The surface this binder covered was a patch of beta strands, bordered by loops and short stretches of helix, with hydrophobic side chains lying among charged groups and exposed backbone. It belonged to a Paraburkholderia protein containing a HicB-like antitoxin domain.

The target's sequence was: MHYPLYVQRGDGQGYHGVFADFPWVEAEGGTFDDLAVNAERLVQRMYHCSEHILPAPTSDMSALQALDMDDGEGLWMFVDIDLTNVQSHSVSVQISLRRSVLQEIDLAAQRRHIGRSAYIALACLHELAHAGDAGALRRF

The binder, a 66-residue minibinder that met this surface with two helices, started as: SLSDEEAERLLLALKQIAQNIPFGIMGAILATGLSQDEKFLLIQAAQNEFKKIVKEIKRIVAELAS

Predicted starting complex, target first:
Amino acid sequence: MHYPLYVQRGDGQGYHGVFADFPWVEAEGGTFDDLAVNAERLVQRMYHCSEHILPAPTSDMSALQALDMDDGEGLWMFVDIDLTNVQSHSVSVQISLRRSVLQEIDLAAQRRHIGRSAYIALACLHELAHAGDAGALRRF
Amino acid sequence: SLSDEEAERLLLALKQIAQNIPFGIMGAILATGLSQDEKFLLIQAAQNEFKKIVKEIKRIVAELAS
Repeated sequence: MHYPLYVQRGDGQGYHGVFADFPWVEAEGGTFDDLAVNAERLVQRMYHCSEHILPAPTSDMSALQALDMDDGEGLWMFVDIDLTNVQSHSVSVQISLRRSVLQEIDLAAQRRHIGRSAYIALACLHELAHAGDAGALRRF
Repeated sequence: SLSDEEAERLLLALKQIAQNIPFGIMGAILATGLSQDEKFLLIQAAQNEFKKIVKEIKRIVAELAS
């Protein structure tokens, strides 16, 4: 599936990309090819955590150019994301959360157009990466 | 003057063209032997010019439908 990435010049000589359909996923690369590979890897890891986390891609260039994230200083690139080799297995679990925490989770998930379970999985994966191997994750 | 139905058909056709032309130009530029910075400049310029074309066509269609 092809997802649009808004590409800007990064710090130094590289490029920085943010997806339109899930703008919390940010990637970097020294070339367009490196950026596309790194962006795909990040989405594949996101998909590995939850089968339900990929929204439909935005494919209309006029709609993309109308988004607030398009400041006119970058360009739109479409990234082909291959999920055929990504294994995704989910296990149902029961948890108890304070009502106010759950409401914040649901609002955050809704803003990203993903489900509650997908948001929790991504948030936990992000925290686990910071606790164990934050340096390696920051490079993507 | 344009009817509302004719204006809607023209803007739908413009939307379909907007999905295809920028993608084709980007693919052609990426396939060249240009440097990454040269590719960035060309793709950005092509997308900005396309945005101007779409905006102008939408403005003219709105005038003709008034």

Nothing here was measured in an experiment: both the structures and the effects on binding were computed. Each mutant added one replacement to the best design so far and was compared with that design.

Judged against the starting design, Q47->K was predicted to confer greatly diminished binding. On the binder's second helix, Q47 had rested against the target's L75 and W76, hydrogen bonding to the backbone of W76 and, through its own backbone, to the target's Q65. The lysine mutant could not be placed reliably on the target. Lysine swaps a neutral amide for a positive charge and cannot accept a hydrogen bond through its side chain, which probably made it a poor match. Glutamine stayed.

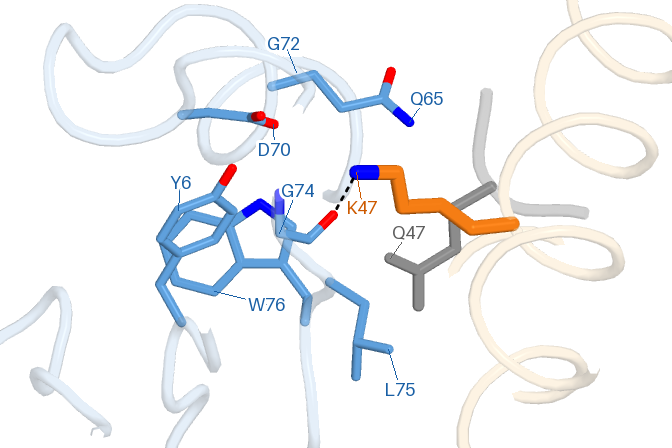
Q47->K is shown with the old side chain in gray, the new one in orange, and target residues including Q65, L75 and W76 in blue. Here and below, any dashes link polar atoms that lie close in one sampled model; a bond that most other predictions lack is treated as absent in the text.

If Q36->D was made, binding was expected to be better. Near the start of the second helix, glutamine had touched the target's Y15 and T31 and hydrogen bonded to the backbone of its F32. Aspartate kept that bond and the Y15 contact, and also settled against F32. Because the target's F32 begins a helix, where backbone NH groups often welcome a negative charge, a short acidic side chain plausibly suited the spot. D36 was carried forward.

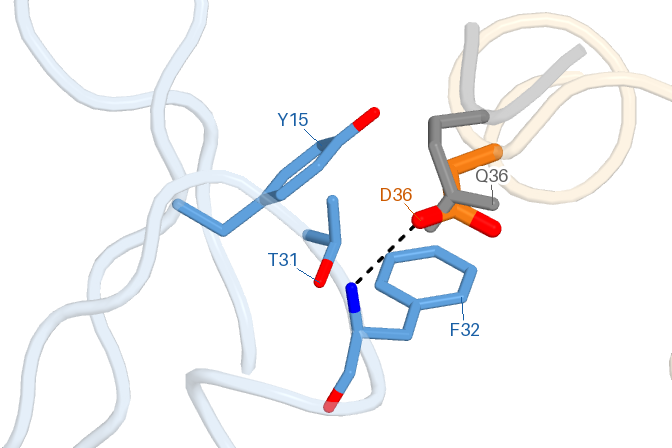
Q36->D is shown beside the target's Y15, T31 and F32.

From what the model said, F23->Y likely had little effect on binding. On the first helix, either ring lay against the target's F78. The added hydroxyl seemed to offer no advantage, and F23 remained.

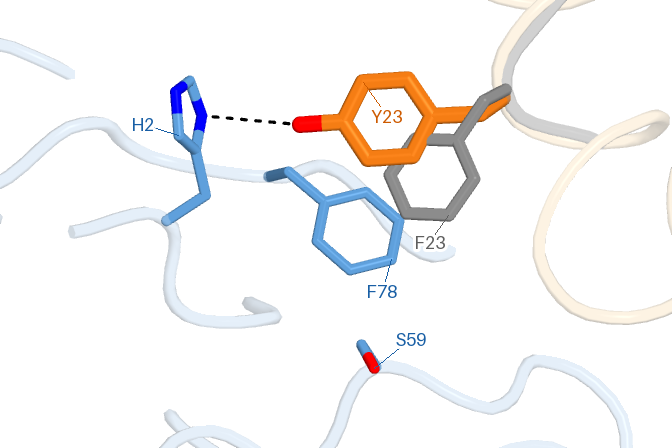
F23->Y appears with the target's H2, S59 and F78.

With Q47->I present, the binder's hold was predicted to loosen sharply. Glutamine had been nestled among the target's M61, L75 and W76, whereas the isoleucine mutant had no dependable bound arrangement. Those greasy neighbors might seem to invite isoleucine, but its branched side chain cannot reproduce the hydrogen bond to the target's W76 backbone, a likely reason for the loss. The replacement was dropped.

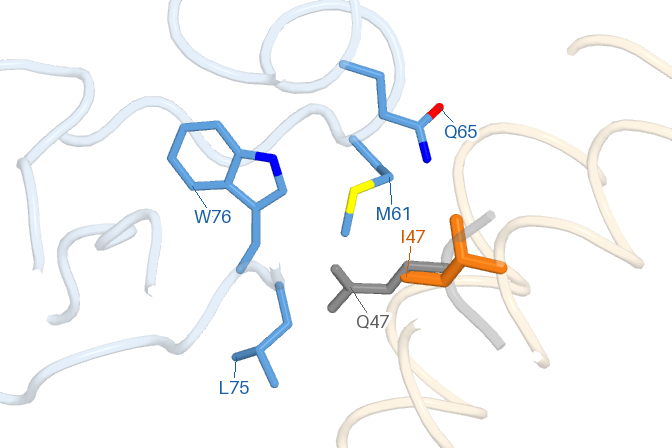
Q47->I is drawn among the target's M61, Q65, L75 and W76.

When the binder carried N48->R, its predicted affinity rose. Asparagine, on the second helix, had hydrogen bonded to the backbone of the target's G72. Arginine preserved that bond and added a salt bridge to E73 in the same target loop, so its reach and charge probably helped. Contacts also shifted elsewhere: the target's M61 gained the binder's Q19 and F50 as partners and lost its P22. R48 joined D36 in the best design so far.

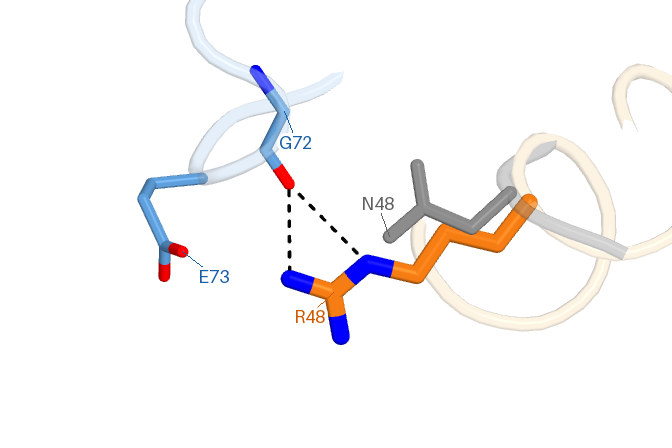
N48->R is shown next to the target's G72 and E73.

Judged against that design, F50->L conferred diminished binding in the prediction. The phenylalanine, on the second helix, had spanned the target's M61, S62 and Q65, while leucine only grazed M61. The binder's R48 also lost its salt bridge, and its Q19 lost a hydrogen bond. Leucine was apparently too small to stand in for the broad ring, and F50 was retained.

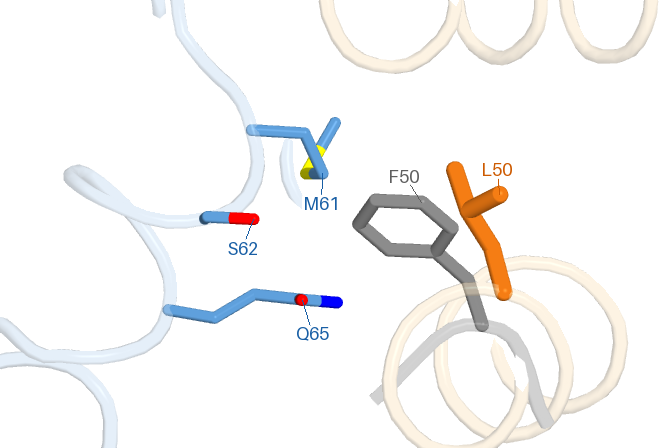
F50->L appears alongside the target's M61, S62 and Q65.

If K51->H was made, modelled binding was poorer. Lysine, on the second helix, had leaned on the target's Q65. Histidine did the same and added a hydrogen bond to it, while the binder's Q19 lost its bond to the target's M61 backbone. These mixed changes did not clearly explain the decline. Lysine stayed.

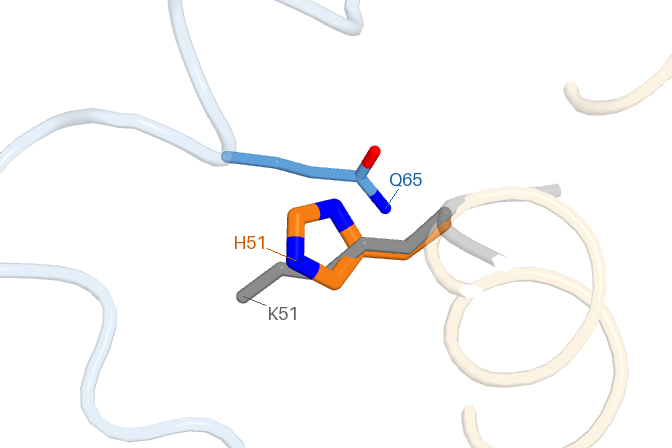
K51->H is drawn with the target's Q65.

According to the model, D36->Q likely diminished binding. Restoring the starting residue preserved the hydrogen bond to the target's F32 backbone but gave up the packing against F32, and the binder's neighboring D37 lost its backbone hydrogen bond to the target's Y15. This agreed with the earlier comparison of the two residues, and aspartate was kept.

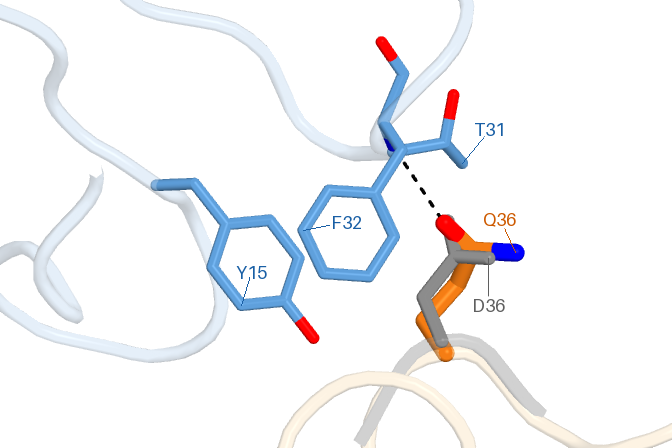
D36->Q is shown with the target's Y15, T31 and F32.

With D36->M in place, the binder's hold was expected to loosen greatly. Methionine still touched the target's Y15, T31 and F32, but the hydrogen bond to the F32 backbone was gone. Together, the three residues tried here suggested that packing alone was not enough: glutamine supplied the bond, aspartate supplied it with a snugger fit and a negative charge, and methionine lacked it. D36 remained.

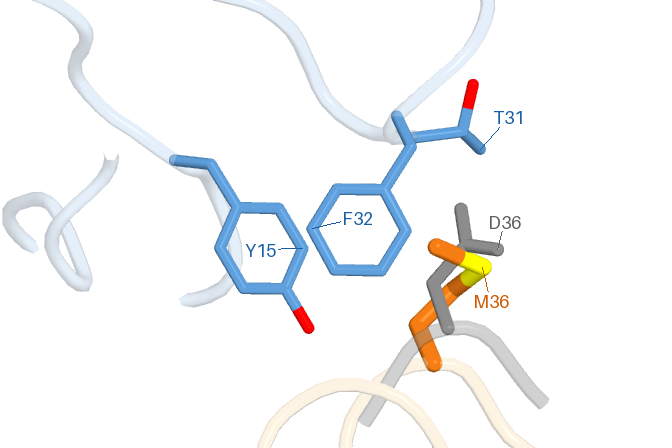
D36->M appears against the target's Y15, T31 and F32.

When the binder carried P22->L, its computed affinity rose. In the best design so far, this first-helix proline had no lasting contact with the target. Leucine reached the target's M61, and the binder's Q19 gained both a contact with M61 and a hydrogen bond to the target's S59 backbone. The benefit may have come from covering a hydrophobic side chain, from removing a proline that strained the helix, or both. L22 was carried forward with D36 and R48.

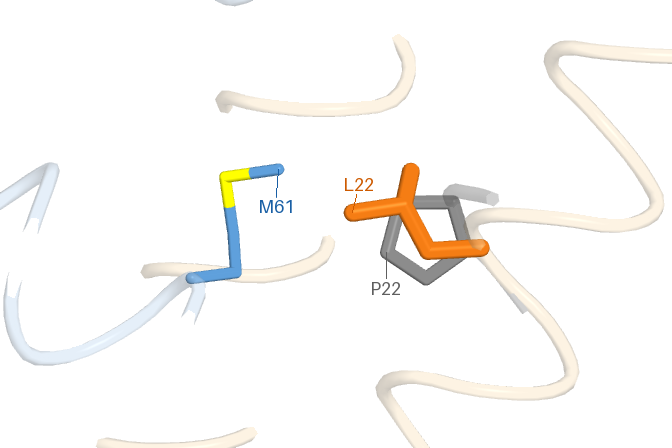
P22->L is shown beside the target's M61.

Compared with the updated design, L30->R conferred no clear change in predicted binding. Leucine, on the first helix, had rested on the target's F32, while arginine merely brushed the target's M77 and F78. The leucine contact therefore seemed to contribute little, though with nothing gained, L30 stayed.

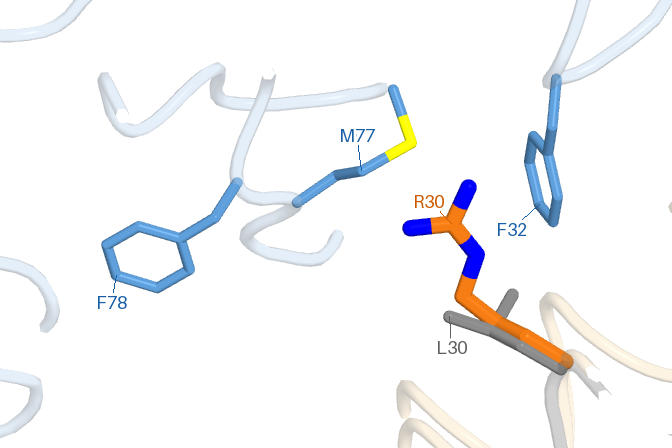
L30->R is drawn with the target's F32, M77 and F78.

If F40->N was made, binding was predicted to be far poorer. From the second helix, F40 had sat in a pocket lined by the target's V7, Q8, R9, Y15, F32, G74 and L75. With asparagine, no convincing complex emerged. A small polar side chain presumably could not fill the space or bury the surface that the ring had, which pointed to F40 as an anchor. It was retained.

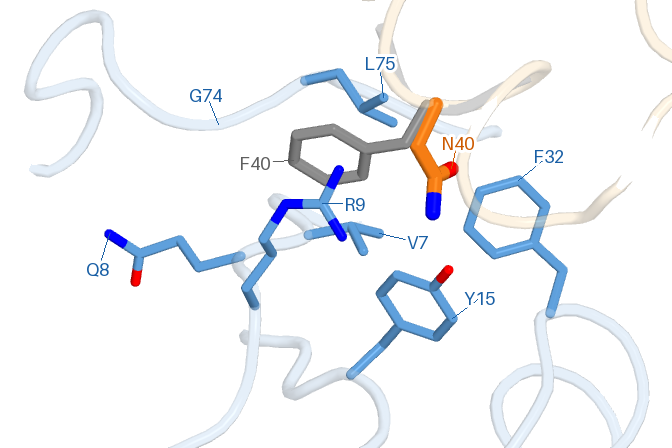
F40->N is laid onto the earlier design's pose, among the target's V7, Q8, R9, Y15, F32, G74 and L75.

From what the model said, Q44->L likely left binding about the same. Glutamine, on the second helix, had hydrogen bonded to the backbone of the target's E73, and leucine lay against that residue instead. The target's R9 lost its salt bridge with the binder's D37 but gained a contact with the binder's L41. Gains and losses may have cancelled, and Q44 stayed.

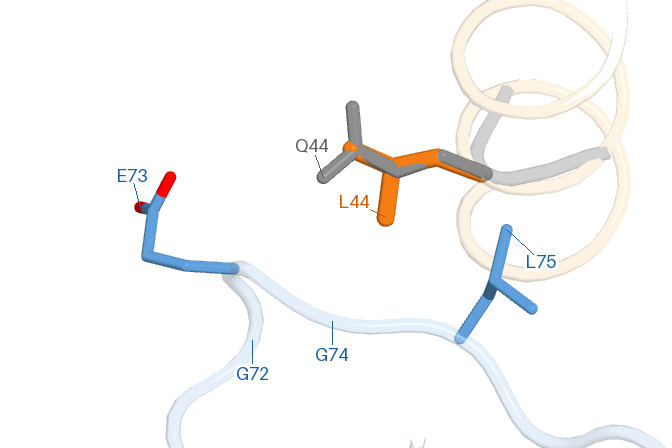
Q44->L appears beside the target's G72, E73, G74 and L75.

With Q47->Y present, the predicted hold on the target loosened drastically. Tyrosine did find partners, touching the target's M61, D70 and W76 and hydrogen bonding to the latter two. But glutamine's links to the target's L75, Q65 and W76 backbone disappeared, as did the bond from the binder's R48 to the target's G72. As with lysine and isoleucine, the likely problem was losing glutamine's particular fit to the strand backbone. Q47 was kept.

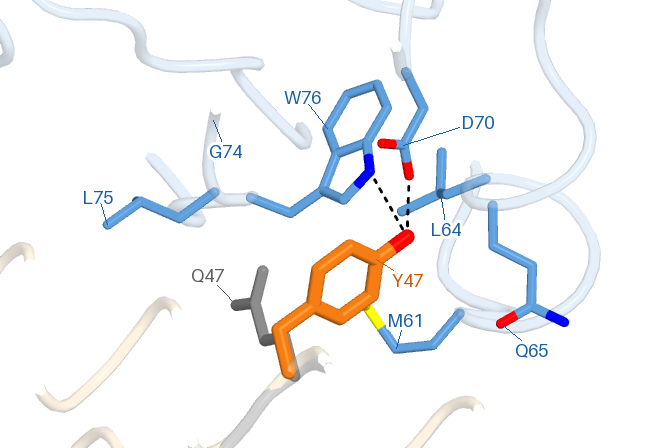
Q47->Y is shown among target residues including M61, Q65, D70, L75 and W76.

When the binder carried L30->N, its modelled affinity held steady. Asparagine gave up the contact with the target's F32 and found no consistent substitute. Like arginine, it suggested that this position did not need to be hydrophobic. The design was left unchanged.

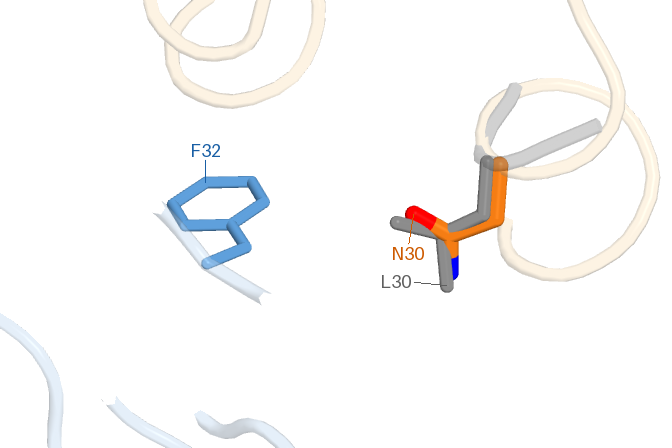
L30->N is drawn with the target's F32.

Judged against the best design so far, which had gained L22 and R48 since this replacement was first tried, F23->Y again conferred no real change in predicted binding. Both rings touched the target's M61 and F78. Tyrosine added a hydrogen bond to the target's S59 backbone, but the binder's Q19 lost its own bond there, so one may simply have offset the other. F23 stayed.

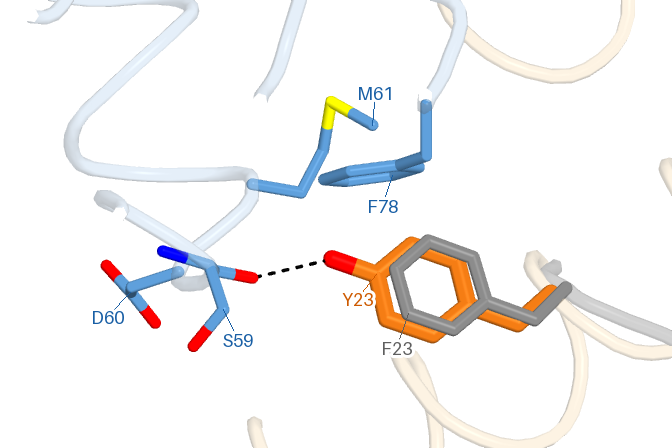
F23->Y appears with the target's S59, D60, M61 and F78.

The best design overall carried P22->L/Q36->D/N48->R and was predicted to bind far better than the start, with a confidently modelled interface. Its sequence was: SLSDEEAERLLLALKQIAQNILFGIMGAILATGLSDDEKFLLIQAAQREFKKIVKEIKRIVAELAS

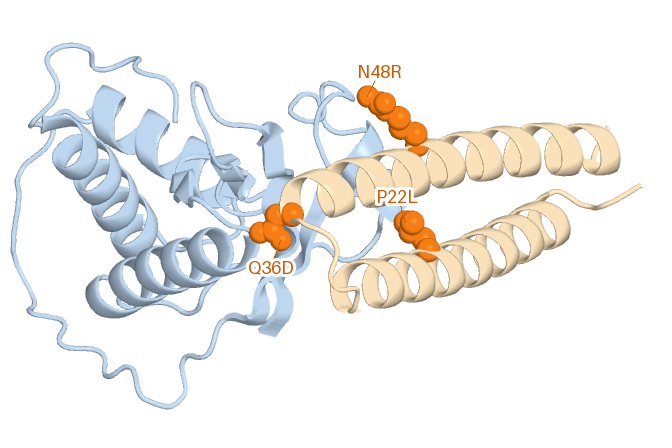
The whole final complex is shown with the target in pale blue, the binder in pale orange, and side chains that differ from the start as orange spheres.

Against this target, the predictions favored a binder built around three positions on the second helix: a large hydrophobic ring at 40 to fill the pocket, glutamine at 47 to meet the target's W76 backbone, and aspartate at 36 to meet its F32 backbone. Around these, they favored leucine at 22 and phenylalanine at 50 against the target's M61, and lysine over histidine at 51. Arginine was preferred at 48, beside the target's G72 and E73, although its salt bridge did not persist in the final model. Binder positions 23, 30 and 44 tolerated the replacements tried.

The predictions argued most strongly against a small polar residue at 40, a side chain that gave up the backbone hydrogen bond at 36, and lysine, isoleucine or tyrosine at 47. They also argued against shrinking the ring at 50, and against assuming that a new hydrogen bond would pay for whatever it displaced.